The target is a four-helix bundle protein from Bacteroidota, and the binder is a nanobody. The site lies where the target's N-terminal segment meets a helix near its C-terminus and the loop that follows.

Target sequence: MKIEKFEDLEIWKEARELCKFIRSLTRKSDFSKDFKLVGQINGSSGSIMDNIAEGFDRDGNKEFIQFLSIARGSNAETRSQAYRAFDAVYIDQIELDEVLNRTERLRTKIKSLMIYLKNSERKGNKYS

Starting nanobody: AVQLQASGGGFVQPGGSLRLSCAASGFPVGAANMGWFRQAPGKEREFVSYINILTGSTYYADSVKGRFTISRDNSKNTVYLQMNSLRAEDTATYYCAKSDRFELGSGTEDWDYWGQGTQVTVSS

Predicted structure:
């Protein structure tokens, strides 16, 4: 079984769906006018996707784990910024809960992948 | 210590359904490749299904495709095998297994740890 590209990774696909949802929220009338928060949350959510992709293309499990750790941090930032958007009344409780659910699923799956990579017997490339 | 406890086997008539459970301890089921194998009397242990840790994709032996569904519940640390439209040839001891390997085939040599089996008997 061979994974050749980061687009095949479950966590990358889920991060992409989170980014799409965040983008849709930032286009709401009041939210879109808070340029600073829009920039912050799109930046942090995009960093989840980008760090997963970069970590996959690096040599070795150790580097992938390092980038996944950064992705976990960006996921937490996105989650925190969603509360700030909620407190500013830019998004409602249903929208906040959706971000909380998506970020929690990502947090758990990123952690699980880091455990797997730590336990893997392979070194260097993802495949021999 | 890694432990895998399979359960849910039993007697069922052809066309019936069963759900097997594999409760894991010592590791999160979402952190490994998890799979099911089966062994009929006098035969070698054969691949049934697994979930790939990286893609989240599920894979099935041709003989069970469309009838069996593998799933997991990370909150219960359990992997399931939902078996529908059971046939006499599905009679076997079913084993759950764990692999930390990056490359997997359908062979038992790619699976590092095995649970106790649970018996499934399909007969009229």
């Amino acid at each position: 079984m061979k994974i050749e590209k980061f687009e095949d990774l479950e966590i990358w696909k889920e991060a992409r769906e989170l980014c799409k949802f965040i983008r849709s929220l930032t286009r709401k009338s009041d939210f879109s006018k808070d340029f600073k928060l829009v920039g912050q949350i799109n930046g942090s959510s995009g960093s989840i996707m980008d760090n997963i992709a970069e970590g996959f293309d690096r040599d070795g499990n150790k580097e992938f784990i390092q980038f996944l750790s950064i992705a976990r941090g960006s996921n937490a930032e996105t989650r925190s910024q969603a509360y700030r958007a909620f407190d500013a009344v830019y998004i409602d409780q249903i929208e906040l809960d959706e971000v909380l659910n998506r970020t929690e699923r990502l947090r758990t799956k990123i952690k699980s992948l880091m455990i797997y990579l730590k336990n893997s017997e392979r070194k260097g490339n993802k495949y021999s | 210590a890694v432990q895998l406890q399979a359960s849910g086997g039993g007697f069922v008539q052809p066309g019936g359904s069963l759900r097997l459970s594999c409760a894991a301890s010592g590791f999160p089921v979402g952190a490994a490749n998890m799979g099911w194998f089966r062994q009929a009397p006098g035969k070698e242990r054969e691949f049934v299904s697994y979930i790939n840790i990286l893609t989240g994709s599920t894979y099935y032996a041709d003989s069970v495709k469309g009838r069996f569904t593998i799933s997991r519940d990370n909150s219960k640390n359990t992997v399931y095998l939902q078996m529908n439209s059971l046939r006499a040839e599905d009679t076997a001891t079913y084993y759950c297994a764990k692999s930390d390997r990056f490359e997997l085939g359908s062979g038992t040599e790619d699976w590092d740890y095995w649970g106790q089996g649970t018996q499934v008997t399909v007969s009229s």

Residues are numbered sequentially along each chain, without an antibody numbering scheme. All structures here are computed, and each substitution's effect is inferred from how the modelled interface scores, with nothing measured. Each trial is compared with the parent sequence, meaning the best design so far.

At the start, the nanobody's CDR1 rests against target Ser112 and Ile115, while CDR2 spans the target's N-terminal segment and Tyr116. CDR3 reaches target Met1, Tyr116, Asn119 and the C-terminal loop.

The first trial is Phe102→Tyr in CDR3, where the phenylalanine lies against target Tyr116, Arg122 and Tyr127. The variant scores about level with the parent sequence and is not kept. The tyrosine hydrogen-bonds to target Asn61 and touches Tyr116, Leu117 and Ser120, while binder Asp100 gains contact with target Lys123. One set of contacts seems to replace another of similar worth.

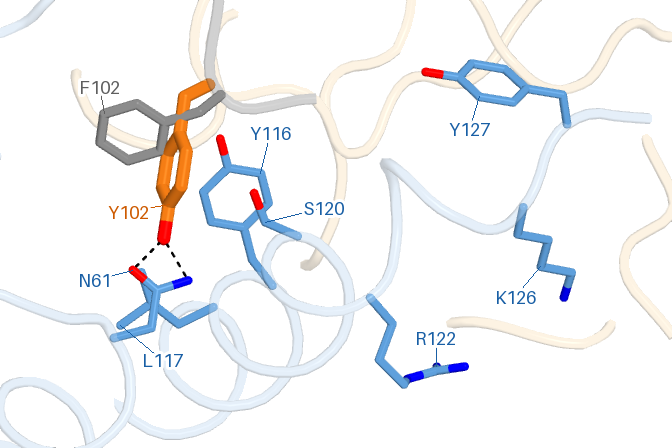
Phe102→Tyr, with the old side chain gray, the new one orange and target residues, including Asn61, Tyr116 and Tyr127, blue. Throughout, dashed lines are the polar contacts of just the one model drawn; the text goes by what most predictions agree on, which may be fewer bonds.

Ala31→Ile changes a CDR1 residue that sits against target Ser112 and Ile115. This design is predicted to bind far worse and is dropped. It has no reliable modelled placement on the target. A likely reason is that a methyl group fits this close approach to the helix, whereas a branched side chain needs more room.

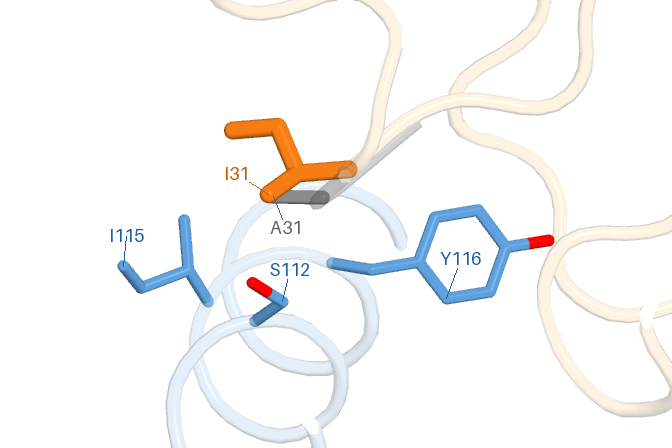
Ala31→Ile beside target Ser112, Ile115 and Tyr116.

Glu103→Arg reverses the charge of a CDR3 residue that only grazes target Met1 and Arg122. It scores far below the parent sequence, so glutamate stays. No dependable complex emerges, and the sparse original contacts do not explain the loss. Repulsion is possible, since this part of the target carries Lys2, Arg122 and Lys126.

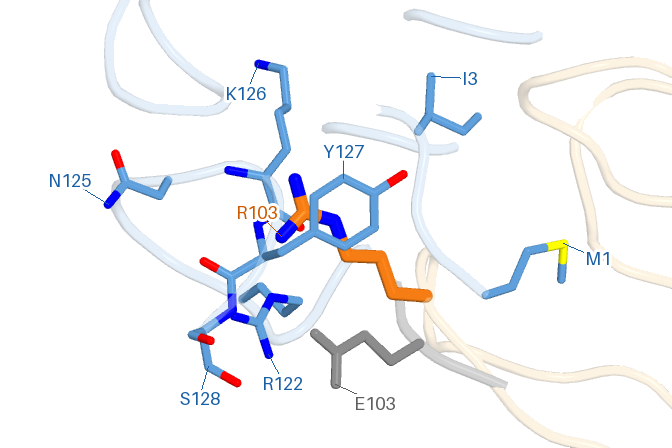
Glu103→Arg, overlaid on the parent's pose, near target Met1, Arg122 and Lys126.

The next trial pairs Ile53→Val with Gly56→Tyr in CDR2. The isoleucine contacts target Tyr116, and the glycine just brushes target Glu10. The pair is predicted to bind better, and both substitutions enter the parent sequence. Val53 still meets target Tyr116, and Tyr56 lies against target Glu10 and Lys109, although binder Tyr50 loses target Met1. An aromatic ring can cover the hydrocarbon portions of charged side chains, which may explain the gain, but this trial alone cannot divide the credit.

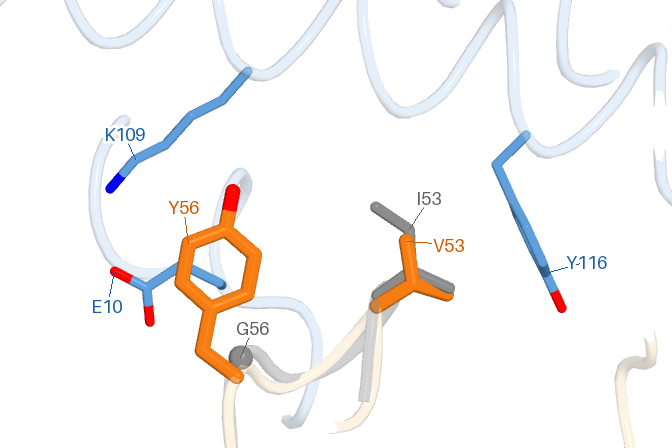
Ile53→Val and Gly56→Tyr with target Glu10, Lys109 and Tyr116.

Leu54→Phe in CDR2 is then combined with Lys98→Gly in CDR3. The leucine nestles among target Ile3, Leu9 and Tyr116 and shares a backbone hydrogen bond with Glu10; the lysine has no consistent target contact. The result falls far below the parent sequence, and the pair is discarded. Without a trustworthy model of the complex, the cause is uncertain. The ring might crowd the site, or glycine might loosen the base of CDR3.

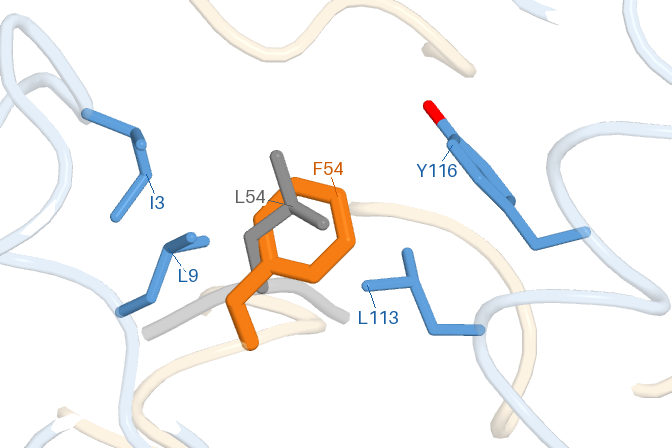
Leu54→Phe among target Ile3, Leu9, Leu113 and Tyr116.

Leu54→Phe is next made alone, replacing the same contacts with target Ile3, Leu9 and Tyr116. It is predicted to bind worse, and the parent sequence stands. The phenylalanine keeps those partners and the backbone bond and adds target Leu113, so the contacts do not account for the decline. The milder loss suggests that Lys98→Gly added to the damage in the previous trial.

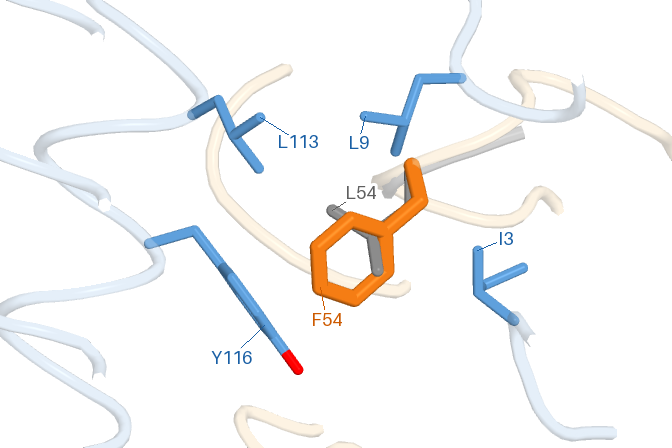
Leu54→Phe alone, with target Ile3, Leu9, Leu113 and Tyr116.

Phe102→Asp replaces a ring that, in the current parent, touches target Ile3, Lys126 and Tyr127. Predicted binding is essentially unchanged, and phenylalanine is retained. The aspartate makes only glancing contact with target Met1, Tyr116 and Asn125. Since phenylalanine, tyrosine and aspartate fare alike, aromatic packing here appears dispensable.

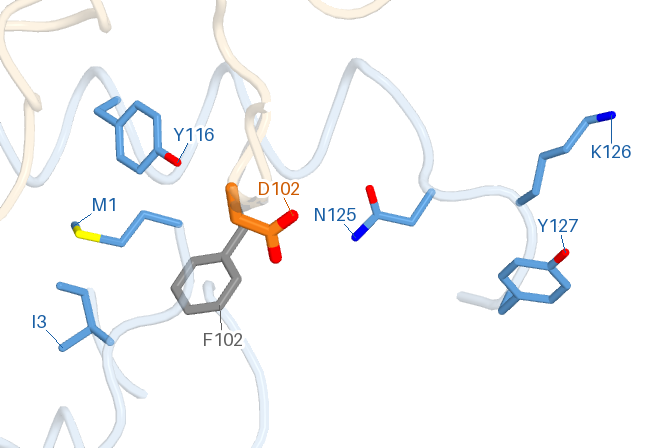
Phe102→Asp near target Ile3, Tyr116, Lys126 and Tyr127.

Tyr56→Asp and Glu103→Arg come together in the next trial. The tyrosine covers target Glu10 and Lys109, while the glutamate scarcely reaches target Met1. The variant scores far below the parent sequence and is set aside. Its position on the target is unresolved. Aspartate could be repelled by target Glu10, but Glu103→Arg already brings a large loss alone, so the effect at binder position 56 cannot be separated out.

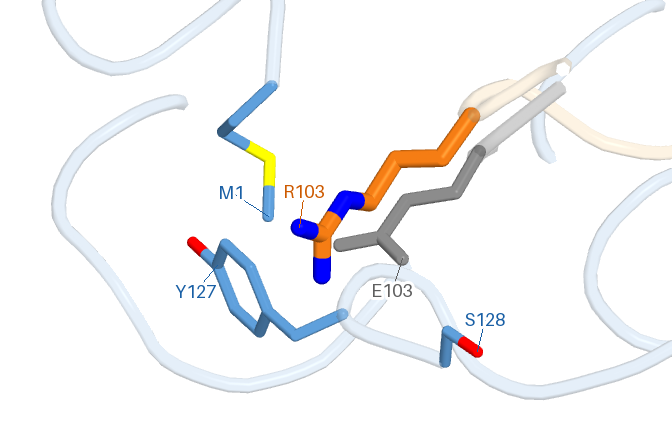
Glu103→Arg, overlaid on the parent's pose, with target Met1, Tyr127 and Ser128.

Asp112→Glu lengthens an acidic CDR3 side chain that touches target Lys123. The two designs score about equally, and aspartate stays. The glutamate has no persistent target contact, which suggests that this peripheral interaction contributes little.

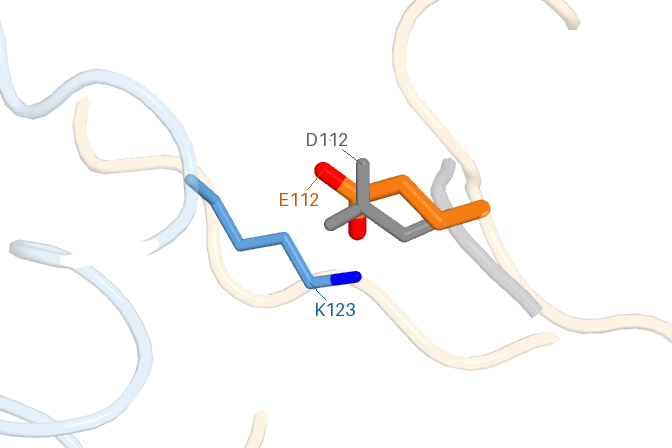
Asp112→Glu with target Lys123.

Ala31→Phe returns to the CDR1 position facing target Ser112 and Ile115. Predicted binding is far worse, so alanine remains. As with isoleucine, the nanobody cannot be placed with confidence. Two larger hydrophobic residues of different shape give the same result, pointing to a lack of space against the helix.

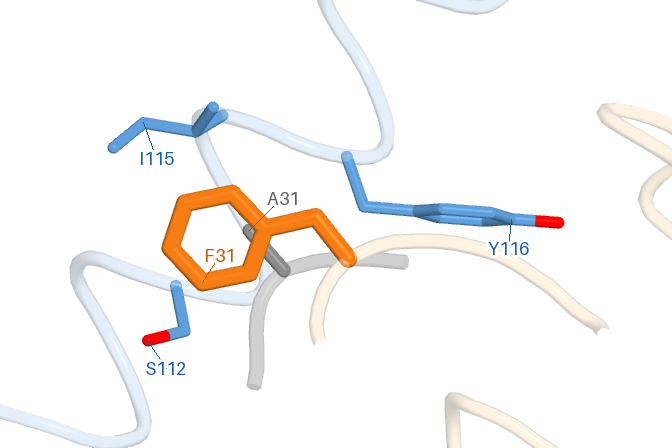
Ala31→Phe beside target Ser112, Ile115 and Tyr116.

Val53→Ile restores the starting residue at a CDR2 position that leans on target Tyr116. The variant scores on a par with the parent sequence, which keeps valine. Isoleucine meets the same tyrosine, and its extra carbon seems unimportant. This reversal also implies that Gly56→Tyr supplies the gain from the earlier CDR2 pair.

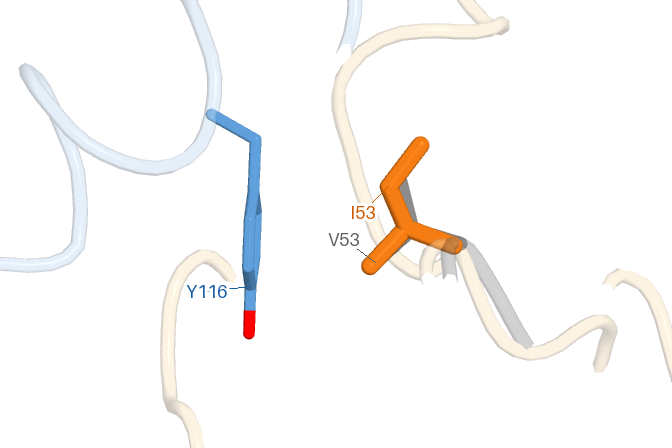
Val53→Ile against target Tyr116.

Asp100→Leu alters a CDR3 residue that contacts target Asn119 and has a backbone hydrogen bond to Ser120. The design is predicted to bind better and becomes the parent sequence. Leu100 packs against target Tyr116, Asn119 and Ser120, and its backbone bond now goes to Tyr116. A nonpolar side chain probably suits the surface beside that ring, since burying aspartate means stripping water from a charge.

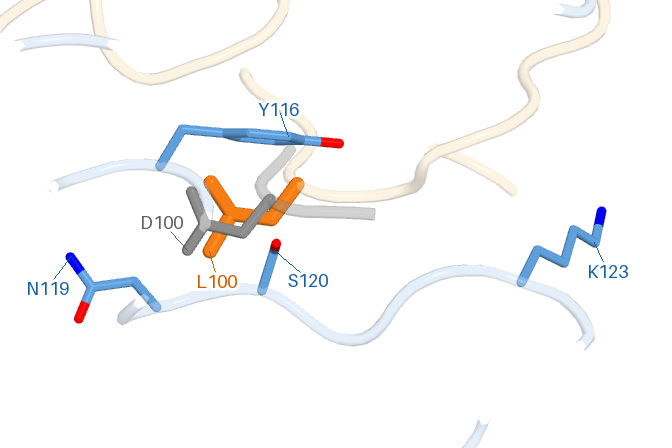
Asp100→Leu with target Tyr116, Asn119, Ser120 and Lys123.

In CDR2, Asn52→Tyr replaces a residue whose only partner is target Met1. It scores above the parent sequence and is carried forward. The tyrosine extends along target Met1, Lys2 and Ile3 and hydrogen-bonds to the backbone of Ile3. Binder Tyr50 regains target Met1, while binder Leu54 loses a contact with target Leu113. Tyrosine plausibly suits this stretch by offering both a broad packing face and a partner for exposed backbone.

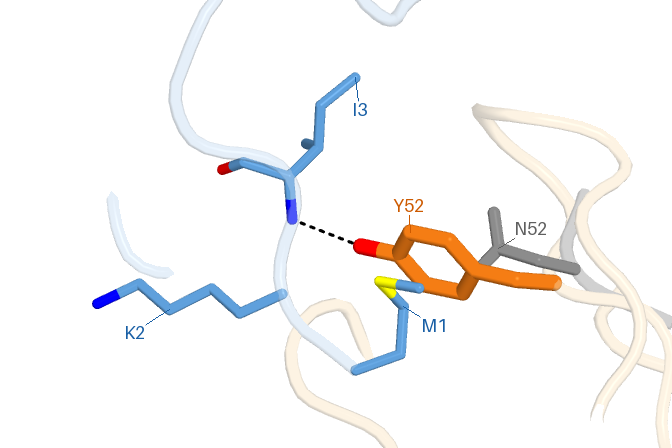
Asn52→Tyr alongside target Met1, Lys2 and Ile3.

Val53→Gly removes the side chain that rests on target Tyr116. This variant is predicted to bind far worse and is not kept. No convincing bound arrangement is found. Valine and isoleucine both serve here, so the position probably needs some hydrophobic bulk, and glycine may also make CDR2 too flexible.

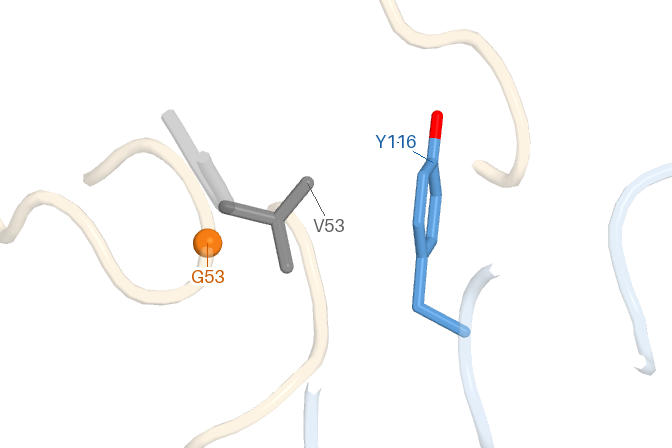
Val53→Gly, overlaid on the parent's pose, with target Tyr116.

Gly30→Met in CDR1 is tried with Leu54→Phe in CDR2. The glycine lightly touches target Ser112, and the leucine contacts target Ile3, Leu9 and Tyr116. Together they score above the parent sequence, and both are adopted. Met30 reaches target Lys109, while Phe54 again adds target Leu113 and keeps the backbone bond to Glu10. Binder Ala31 loses contact with target Tyr116, and binder Thr55 with target Ile3. Because Leu54→Phe alone scores below an earlier parent, the ring cannot simply be called an improvement. Methionine may outweigh its cost, or the ring may fit differently now that the binder has Tyr52 and Leu100.

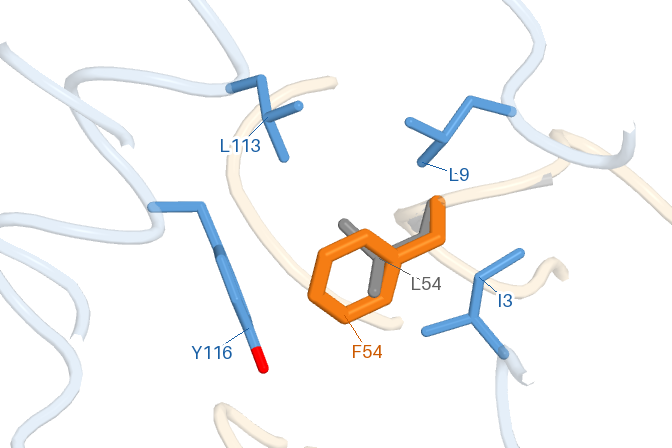
Leu54→Phe surrounded by target Ile3, Leu9, Leu113 and Tyr116.

Arg101→Met changes a CDR3 residue whose backbone hydrogen-bonds to target Tyr116. Predicted binding hardly moves, and arginine stays. Methionine makes the same bond, as expected of an interaction that does not use the binder's side chain.

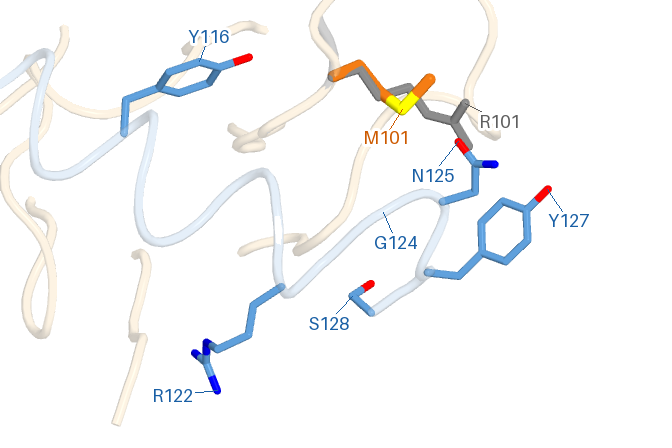
Arg101→Met near target Tyr116, Arg122 and Tyr127.

The best design overall carries Gly30→Met, Asn52→Tyr, Ile53→Val, Leu54→Phe, Gly56→Tyr and Asp100→Leu. It is predicted to bind far better than the starting nanobody, and its interface is modelled with confidence.

Final nanobody: AVQLQASGGGFVQPGGSLRLSCAASGFPVMAANMGWFRQAPGKEREFVSYIYVFTYSTYYADSVKGRFTISRDNSKNTVYLQMNSLRAEDTATYYCAKSLRFELGSGTEDWDYWGQGTQVTVSS

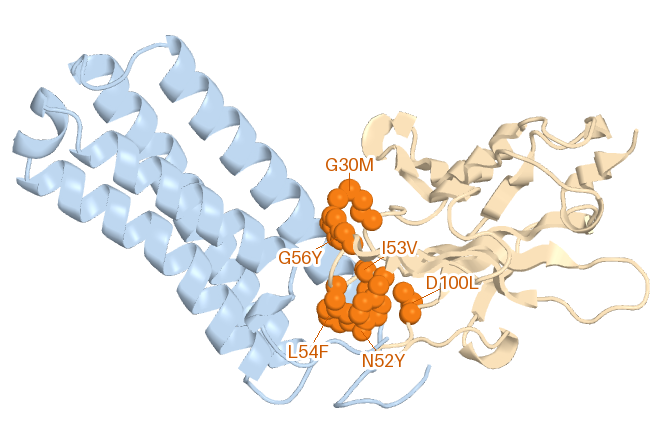
The final complex, with the target pale blue, the binder pale orange and side chains that differ from the start as orange spheres.

The predictions favor a binder that covers the hydrophobic patch formed by target Ile3, Leu9, Leu113 and Tyr116, with CDR2 carrying much of the interface. On the binder, they favor valine or isoleucine at 53 and leucine at 100, both against target Tyr116. Position 54 fills the patch with leucine or phenylalanine, though the ring appears in an improved design only alongside Met30, Tyr52 and Leu100. Tyrosines extend the interface, at 52 along the target's N-terminus and at 56 over target Glu10 and Lys109. Backbone hydrogen bonds tie binder 54 to target Glu10, binder 100 and 101 to target Tyr116, and binder 104 to target Met1.

Binder positions 101, 102 and 112 tolerate the substitutions tried but gain nothing from them. The predictions favor keeping a small alanine at 31, glutamate at 103 and probably lysine at 98, and they argue against bulk at 31, glycine at 53 and arginine at 103.